Q: What chemical problem does this site pose for an antibody?

A: The target, a DNA-binding protein, presents helices and loops where acidic, basic and nonpolar side chains lie close together. A binder has to cover the greasy patches while accommodating charges of both signs. Every structure and binding outcome here is computed from models of the complex, not measured.

Q: The target sequence is: MAETPDVRPVGDLPNEIGKTAARELSVHGITSLEQVARHSRKELLAIHGVGPKAVTILGEALAAQGLDYTGP

The starting antibody Fv, numbered sequentially along each chain, is: VH: EVQLVQSGAEVKKPGESLKISCKGSGYTFTKYNLGWVRQMPGKGLEWMGIIVPQDSYTRYSPSFQGQVTISADKSISTAYLQWSSLKASDTAMYYCARVLGPRRTAWFDIWGQGTMVTVSS VL: DIQMTQSPSTLSASVGDRVTITCRASQSIGNSLAWYQQRPGKAPKLLIYKASTLQSGVPSRFSGSGSGTEFTLTISSLQPDDFATYYCQHFDFYNVRFTFGQGTKVEIK

Here is the predicted structure of the unmutated complex.
Amino acid sequence: MAETPDVRPVGDLPNEIGKTAARELSVHGITSLEQVARHSRKELLAIHGVGPKAVTILGEALAAQGLDYTGP
Amino acid sequence: EVQLVQSGAEVKKPGESLKISCKGSGYTFTKYNLGWVRQMPGKGLEWMGIIVPQDSYTRYSPSFQGQVTISADKSISTAYLQWSSLKASDTAMYYCARVLGPRRTAWFDIWGQGTMVTVSS
Amino acid sequence: DIQMTQSPSTLSASVGDRVTITCRASQSIGNSLAWYQQRPGKAPKLLIYKASTLQSGVPSRFSGSGSGTEFTLTISSLQPDDFATYYCQHFDFYNVRFTFGQGTKVEIK
């Protein structure tokens, strides 16, 4: 079975997370809220350039779509 | 059909500049990161760096930081690998490859055919 | 930095043989490991990802196993097209780094 790549909607992440966080998430392969939801808060916080404000903003965006992080 | 097609073989002298290309087709170029891999004659595979084609943000292997420039032109679905001054030790096969990986891992699922670069006096 | 060491460096085998190639990581890497085949003069081809998941179109005689620090690629019955060099590869998520093993060349006996 071929693994089908996830669809990554362009511009899915809130602009409020800032350019640095968006760039670091993108180089880590995280460009959509669905992909963000595959991680815990701690996992994202461990990424250089992704801080508590970005994680909070992403959490709010996840909740608006009925999603959540996998854990704290 | 998903493809990465690389520019043709190059024969250069030390000190010359060079820019080789990798054109993606059959997929949305900006949705996937793209990596460059070096293979010196008779040697193994060495990761050089990756690029986010949407905004050209890059991450280099420490061994290649400052040695090459990776770039992209998303309007033509093309990534580039570039030297400002080639050395004989840059003689190698260079591959581009598409990065795929859902969570906490990644691999190269589609590879270009390679570009042979020969640098000799 | 995580090192990936393959063994053996070279092996000689005959068509029909069972072939096992080992890749060892200097630290635990979970299942973040892929295997590639490179036939002479060709680009590498993905065989296995996430340690044990077979890529689409890869024959079922190829299998991968292991987790943590020790991984194996097995070819259950070697075929003529399998004489090639095999590479393992790890991805370090937090540092965004790819590391290849040094390769294992499978030669005709």

Suppose heavy p.Arg59Lys is introduced. What happens to binding?

A: It probably weakens, so the starting design remains the template, the best so far and the base for each substitution. Arg59, in CDR-H2, forms a salt bridge with target Glu24 and rests against target Val27. With lysine, no reliable binding arrangement emerges. Charge alone seems insufficient; arginine's reach and flat guanidinium group may matter.

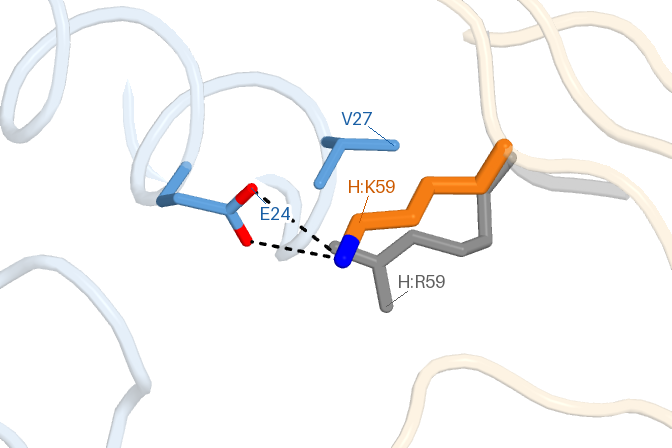
Heavy p.Arg59Lys is shown with the old side chain gray, the new one orange, and target Glu24 and Val27 blue. Here and below, any dashes link polar atoms that lie close in one sampled model; the discussion ignores those that don't recur across predictions.

Q: With light p.Phe93Tyr, does the binder become less sticky?

A: Yes, it is predicted to. Phe93, in CDR-L3, nestles against target His28, His39 and Ile47, and its backbone hydrogen-bonds to that His28. The tyrosine design cannot be placed with confidence. Its added hydroxyl may be hard to accommodate in a snug spot.

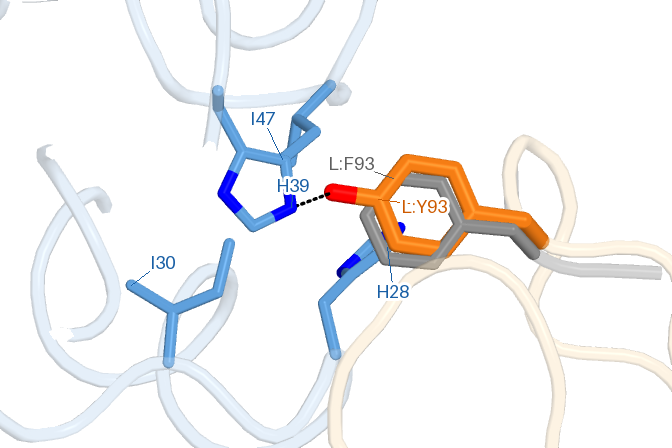
Light p.Phe93Tyr is shown with target His28, Ile30, His39 and Ile47.

Q: Weaker or stronger: the binder with heavy p.Lys31Asp?

A: Weaker, in the prediction. Lys31, in CDR-H1, has no steady partner on the target, and the aspartate design has no dependable bound structure. The contacts do not explain the cost of this charge reversal.

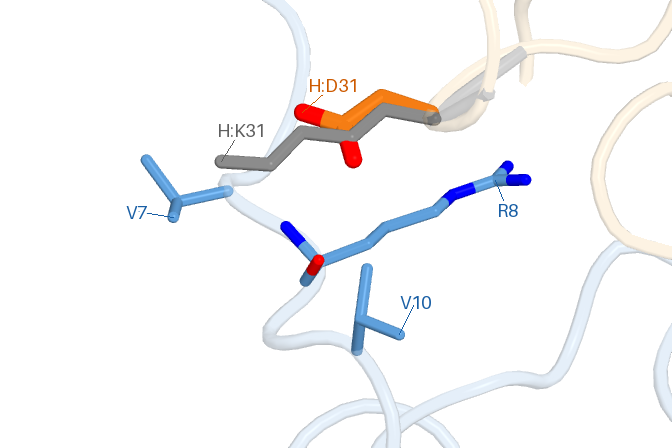
Heavy p.Lys31Asp is overlaid on the template's pose, near target Val7, Arg8 and Val10.

Q: Is heavy p.Arg104Asn worth keeping for binding?

A: Not especially; predicted binding barely changes, and the template stays. Arg104, in CDR-H3, makes a salt bridge with target Glu43. The shorter, neutral asparagine only grazes target His39 and Glu43, and the binder shifts position. That bridge appears dispensable.

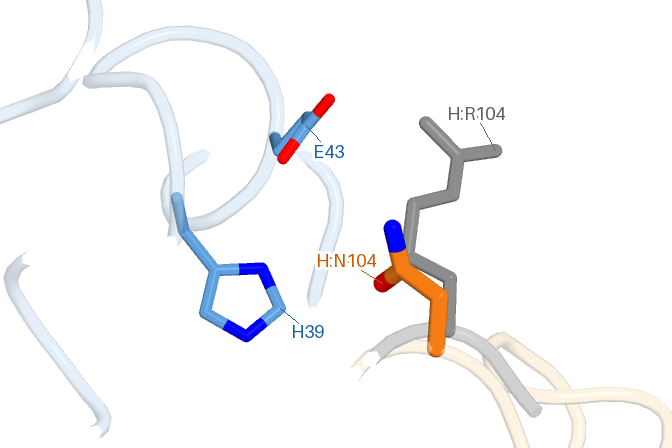
Heavy p.Arg104Asn is shown with target His39 and Glu43.

Q: Suppose the binder carries heavy p.Asp55Thr. What happens?

A: Probably little change, so it is not kept. Asp55, in CDR-H2, pairs with target Arg23, whereas threonine finds no lasting contact. Elsewhere, heavy Arg103 gains packing against target His39, and heavy Tyr57 loses its packing against target Glu24. These changes may offset one another, or the salt bridge may be worth little.

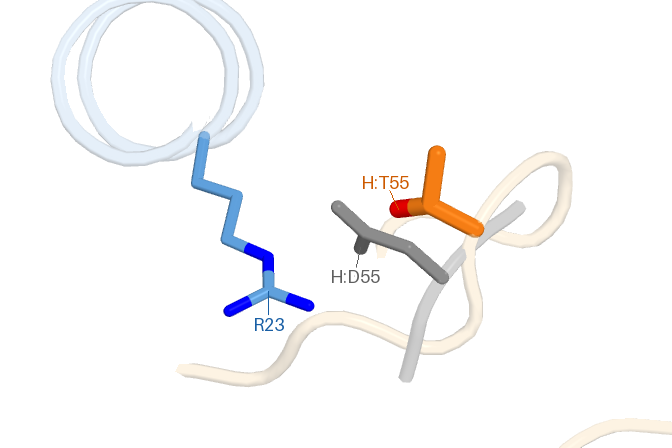
Heavy p.Asp55Thr is shown with target Arg23.

Q: Does heavy p.Arg59Met make the binder less sticky?

A: Yes, that is the expectation. Methionine offers a long nonpolar chain that might cover target Val27, but it cannot replace arginine's salt bridge to target Glu24, and its design has no trustworthy pose. Taken with lysine, this suggests that the position needs both arginine's charge and its shape.

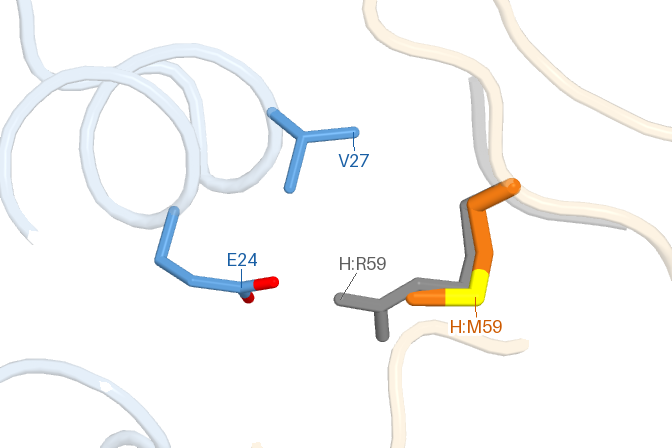
Heavy p.Arg59Met is overlaid on the template's pose, beside target Glu24 and Val27.

Q: Weaker or stronger with heavy p.Tyr57Arg?

A: Weaker, as modelled. Tyr57, in CDR-H2, lies across Arg23, Glu24 and Val27 on a target helix and hydrogen-bonds to that glutamate. How the arginine design sits is uncertain. It plausibly misses the broad ring, and it may bring positive charge too near target Arg23.

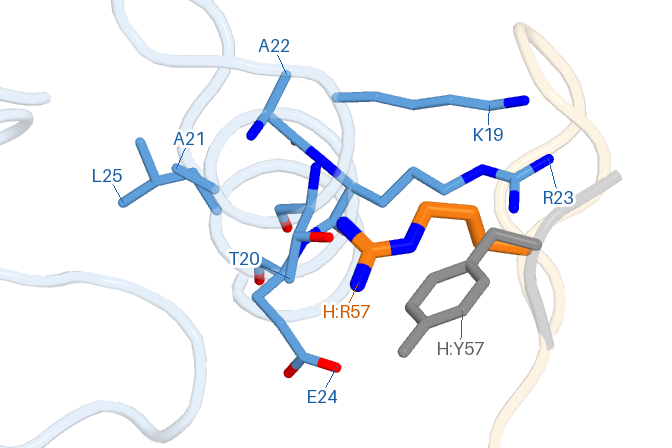
Heavy p.Tyr57Arg is overlaid on the template's pose, along target Lys19 through Leu25.

Q: Would light p.Tyr49Pro be worth adopting?

A: Not really; computed binding is about the same, and the template stands. This framework tyrosine touches and hydrogen-bonds to target Glu3, while proline makes no consistent contact. That attachment near the target's N-terminus seems to contribute little.

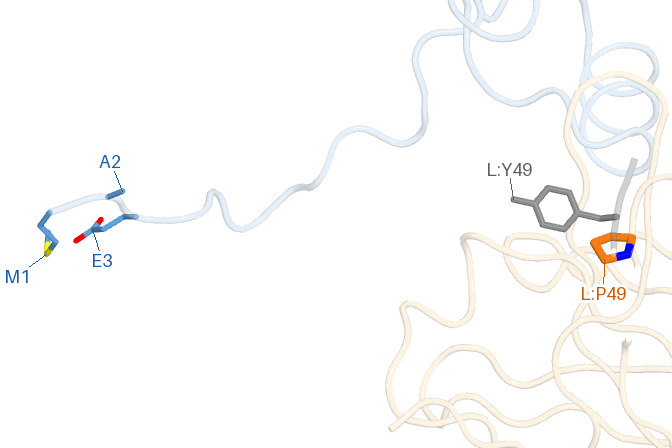
Light p.Tyr49Pro is shown with target Met1, Ala2 and Glu3.

Q: Suppose heavy p.Leu100Phe goes in. How does binding respond?

A: Probably hardly at all, so leucine stays. Leu100, in CDR-H3, leans on target Pro5. The bulkier phenylalanine holds no steady contact, while heavy Arg103 gains one with target His39. Extra nonpolar surface presumably helps only where it meets the target.

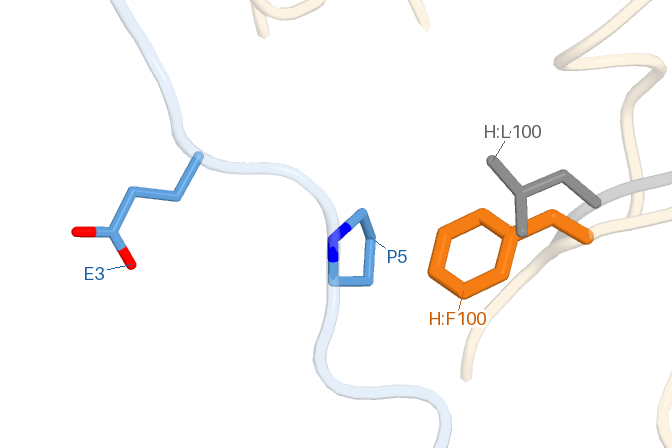
Heavy p.Leu100Phe is shown with target Glu3 and Pro5.

Q: Is the heavy p.Tyr57Leu design less sticky?

A: Yes, by prediction. Leucine is nonpolar but lacks both the flat ring that covers target Arg23, Glu24 and Val27 and the hydroxyl for hydrogen bonding. No convincing complex results. Since arginine also fares worse, tyrosine's combination of ring and hydroxyl seems important.

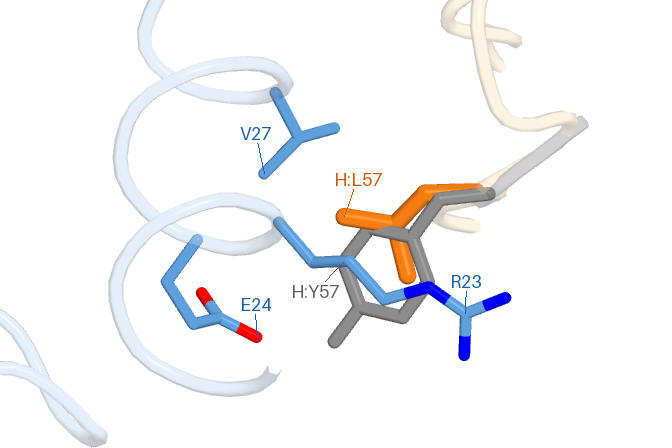
Heavy p.Tyr57Leu is overlaid on the template's pose, beside target Arg23, Glu24 and Val27.

Q: Weaker or stronger: light p.Tyr94Phe?

A: Predicted to be weaker. Tyr94, in CDR-L3, touches target Ala46 and hydrogen-bonds through its backbone to target His28. Phenylalanine could in principle do both, yet the design's placement becomes unreliable. The hydroxyl seems to matter, though these contacts do not show why.

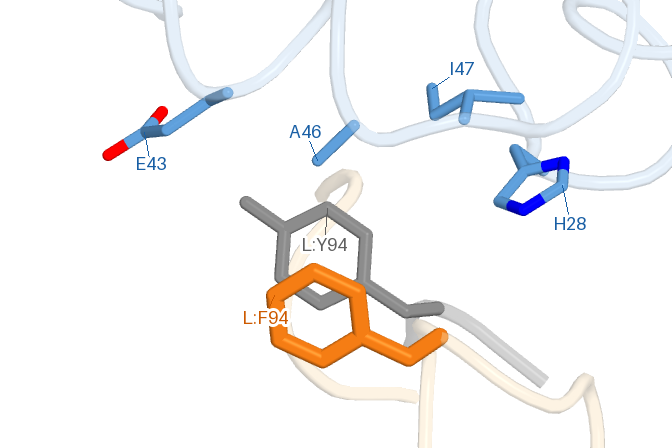
Light p.Tyr94Phe is overlaid on the template's pose, with target His28, Glu43, Ala46 and Ile47.

Q: If heavy p.Asp55Gln is adopted, is it worth keeping?

A: Yes, predicted binding improves greatly, and this design becomes the template. In place of aspartate's salt bridge to target Arg23, glutamine hydrogen-bonds to target Ser26 and the backbone of target Arg8 and Ala22, and lies against target Arg8 and Arg23. The binder repositions, and light Tyr94 gains a hydrogen bond to the backbone of target Glu43. The longer side chain, whose amide both donates and accepts hydrogen bonds, probably reaches partners that aspartate and threonine cannot.

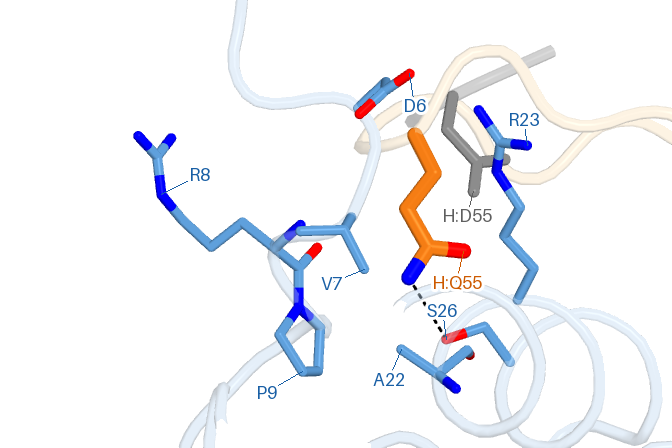
Heavy p.Asp55Gln is shown with target residues including Arg8, Ala22, Arg23 and Ser26.

Q: Suppose heavy p.Pro102Asp is added to that template. What happens to binding?

A: It likely improves by a large margin, making this the new template. Pro102, in CDR-H3, only brushes target Arg38. Aspartate presses against that helical arginine and forms a salt bridge with it. Giving the positive charge a partner is the probable benefit, although removing proline may also free the loop.

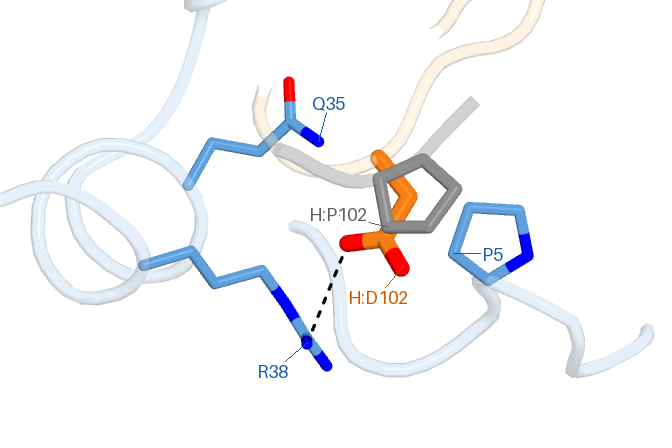
Heavy p.Pro102Asp is shown with target Pro5, Gln35 and Arg38.

Q: With heavy p.Gly101Phe, does the binder become less sticky?

A: No, it is predicted to be stickier, and the substitution joins the template. Gly101, in CDR-H3, makes a backbone hydrogen bond to target Gln35. Phenylalanine instead settles onto target His28 and Gly29, while heavy Ile50 loses its packing against target Val27. Having no side chain, target Gly29 plausibly leaves an open surface for the ring to cover.

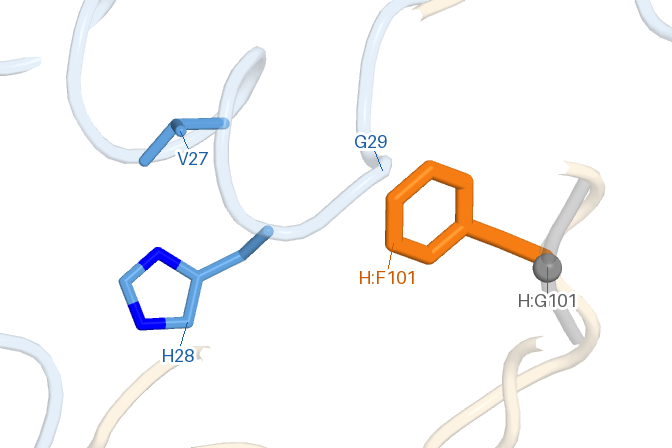
Heavy p.Gly101Phe is shown with target Val27, His28 and Gly29.

Q: Weaker or stronger with heavy p.Ile50Val?

A: Neither, as computed, so isoleucine stays. At this CDR-H2 position, both residues merely skim target Val27. Trimming one carbon apparently costs little at so marginal a contact.

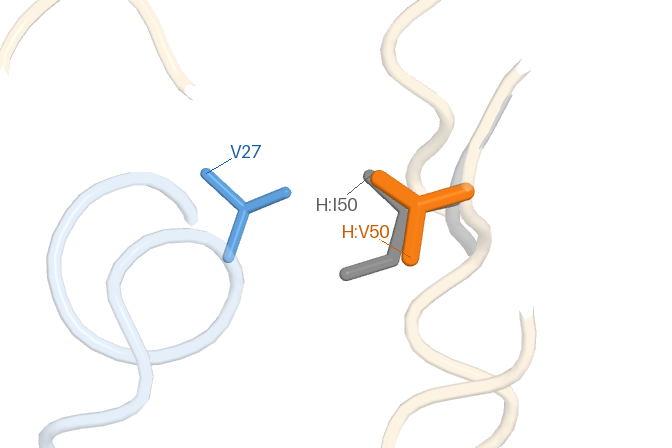
Heavy p.Ile50Val is shown with target Val27.

Q: Is light p.Thr53Gly worth keeping?

A: Not especially; expected binding scarcely moves, and the template is unchanged. Neither residue at this CDR-L2 position steadily engages the target, so there is probably little to lose.

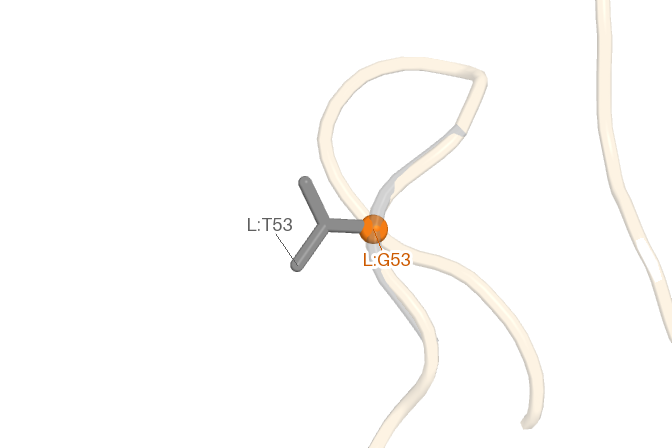
Light p.Thr53Gly is shown with the template overlaid on the new pose and no target residue near enough to draw.

Q: Which design is best overall?

A: The one carrying heavy p.Asp55Gln, p.Gly101Phe and p.Pro102Asp. Its modelled interface is confident, and its predicted binding is far better than the starting design's. Its sequence is: VH: EVQLVQSGAEVKKPGESLKISCKGSGYTFTKYNLGWVRQMPGKGLEWMGIIVPQQSYTRYSPSFQGQVTISADKSISTAYLQWSSLKASDTAMYYCARVLFDRRTAWFDIWGQGTMVTVSS VL: DIQMTQSPSTLSASVGDRVTITCRASQSIGNSLAWYQQRPGKAPKLLIYKASTLQSGVPSRFSGSGSGTEFTLTISSLQPDDFATYYCQHFDFYNVRFTFGQGTKVEIK

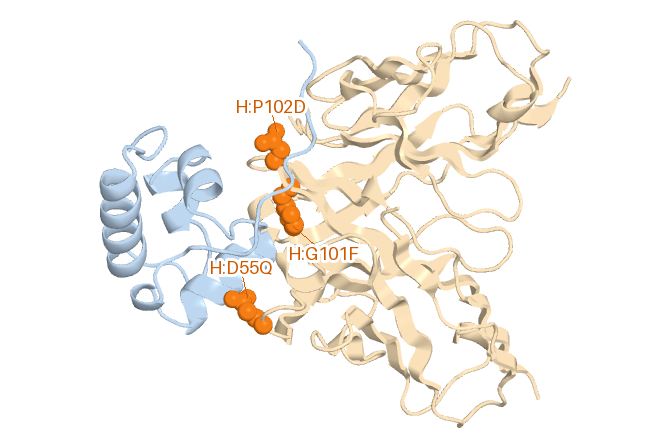
The final complex shows the target pale blue, the binder pale orange and the substituted side chains as orange spheres.

Q: What does this target want from a binder?

A: The predictions favor close packing around target Val27 and His28, bordered by well-placed polar groups. On the heavy chain, that means tyrosine at 57 and arginine at 59 facing target Glu24 and Val27, supported by Val52 and Asn33 at target Ser26. Heavy 55 suits a long, neutral amide, which in the final model keeps its contacts with target Arg23 and Ser26, though not its backbone hydrogen bonds. Heavy 101 suits an aromatic ring over target His28 and Gly29, and heavy 102 an acid facing target Arg38. On the light chain, Phe93 and Tyr94 supply backbone hydrogen bonds to target His28 and rings against target Ile47, while Val96 covers target Val27 and His28.

The predictions disfavor replacing heavy Tyr57 or Arg59, making heavy 31 acidic, and even exchanging phenylalanine and tyrosine at light 93 or 94. Contacts near the target's N-terminus and the salt bridge from heavy Arg104 appear to matter much less.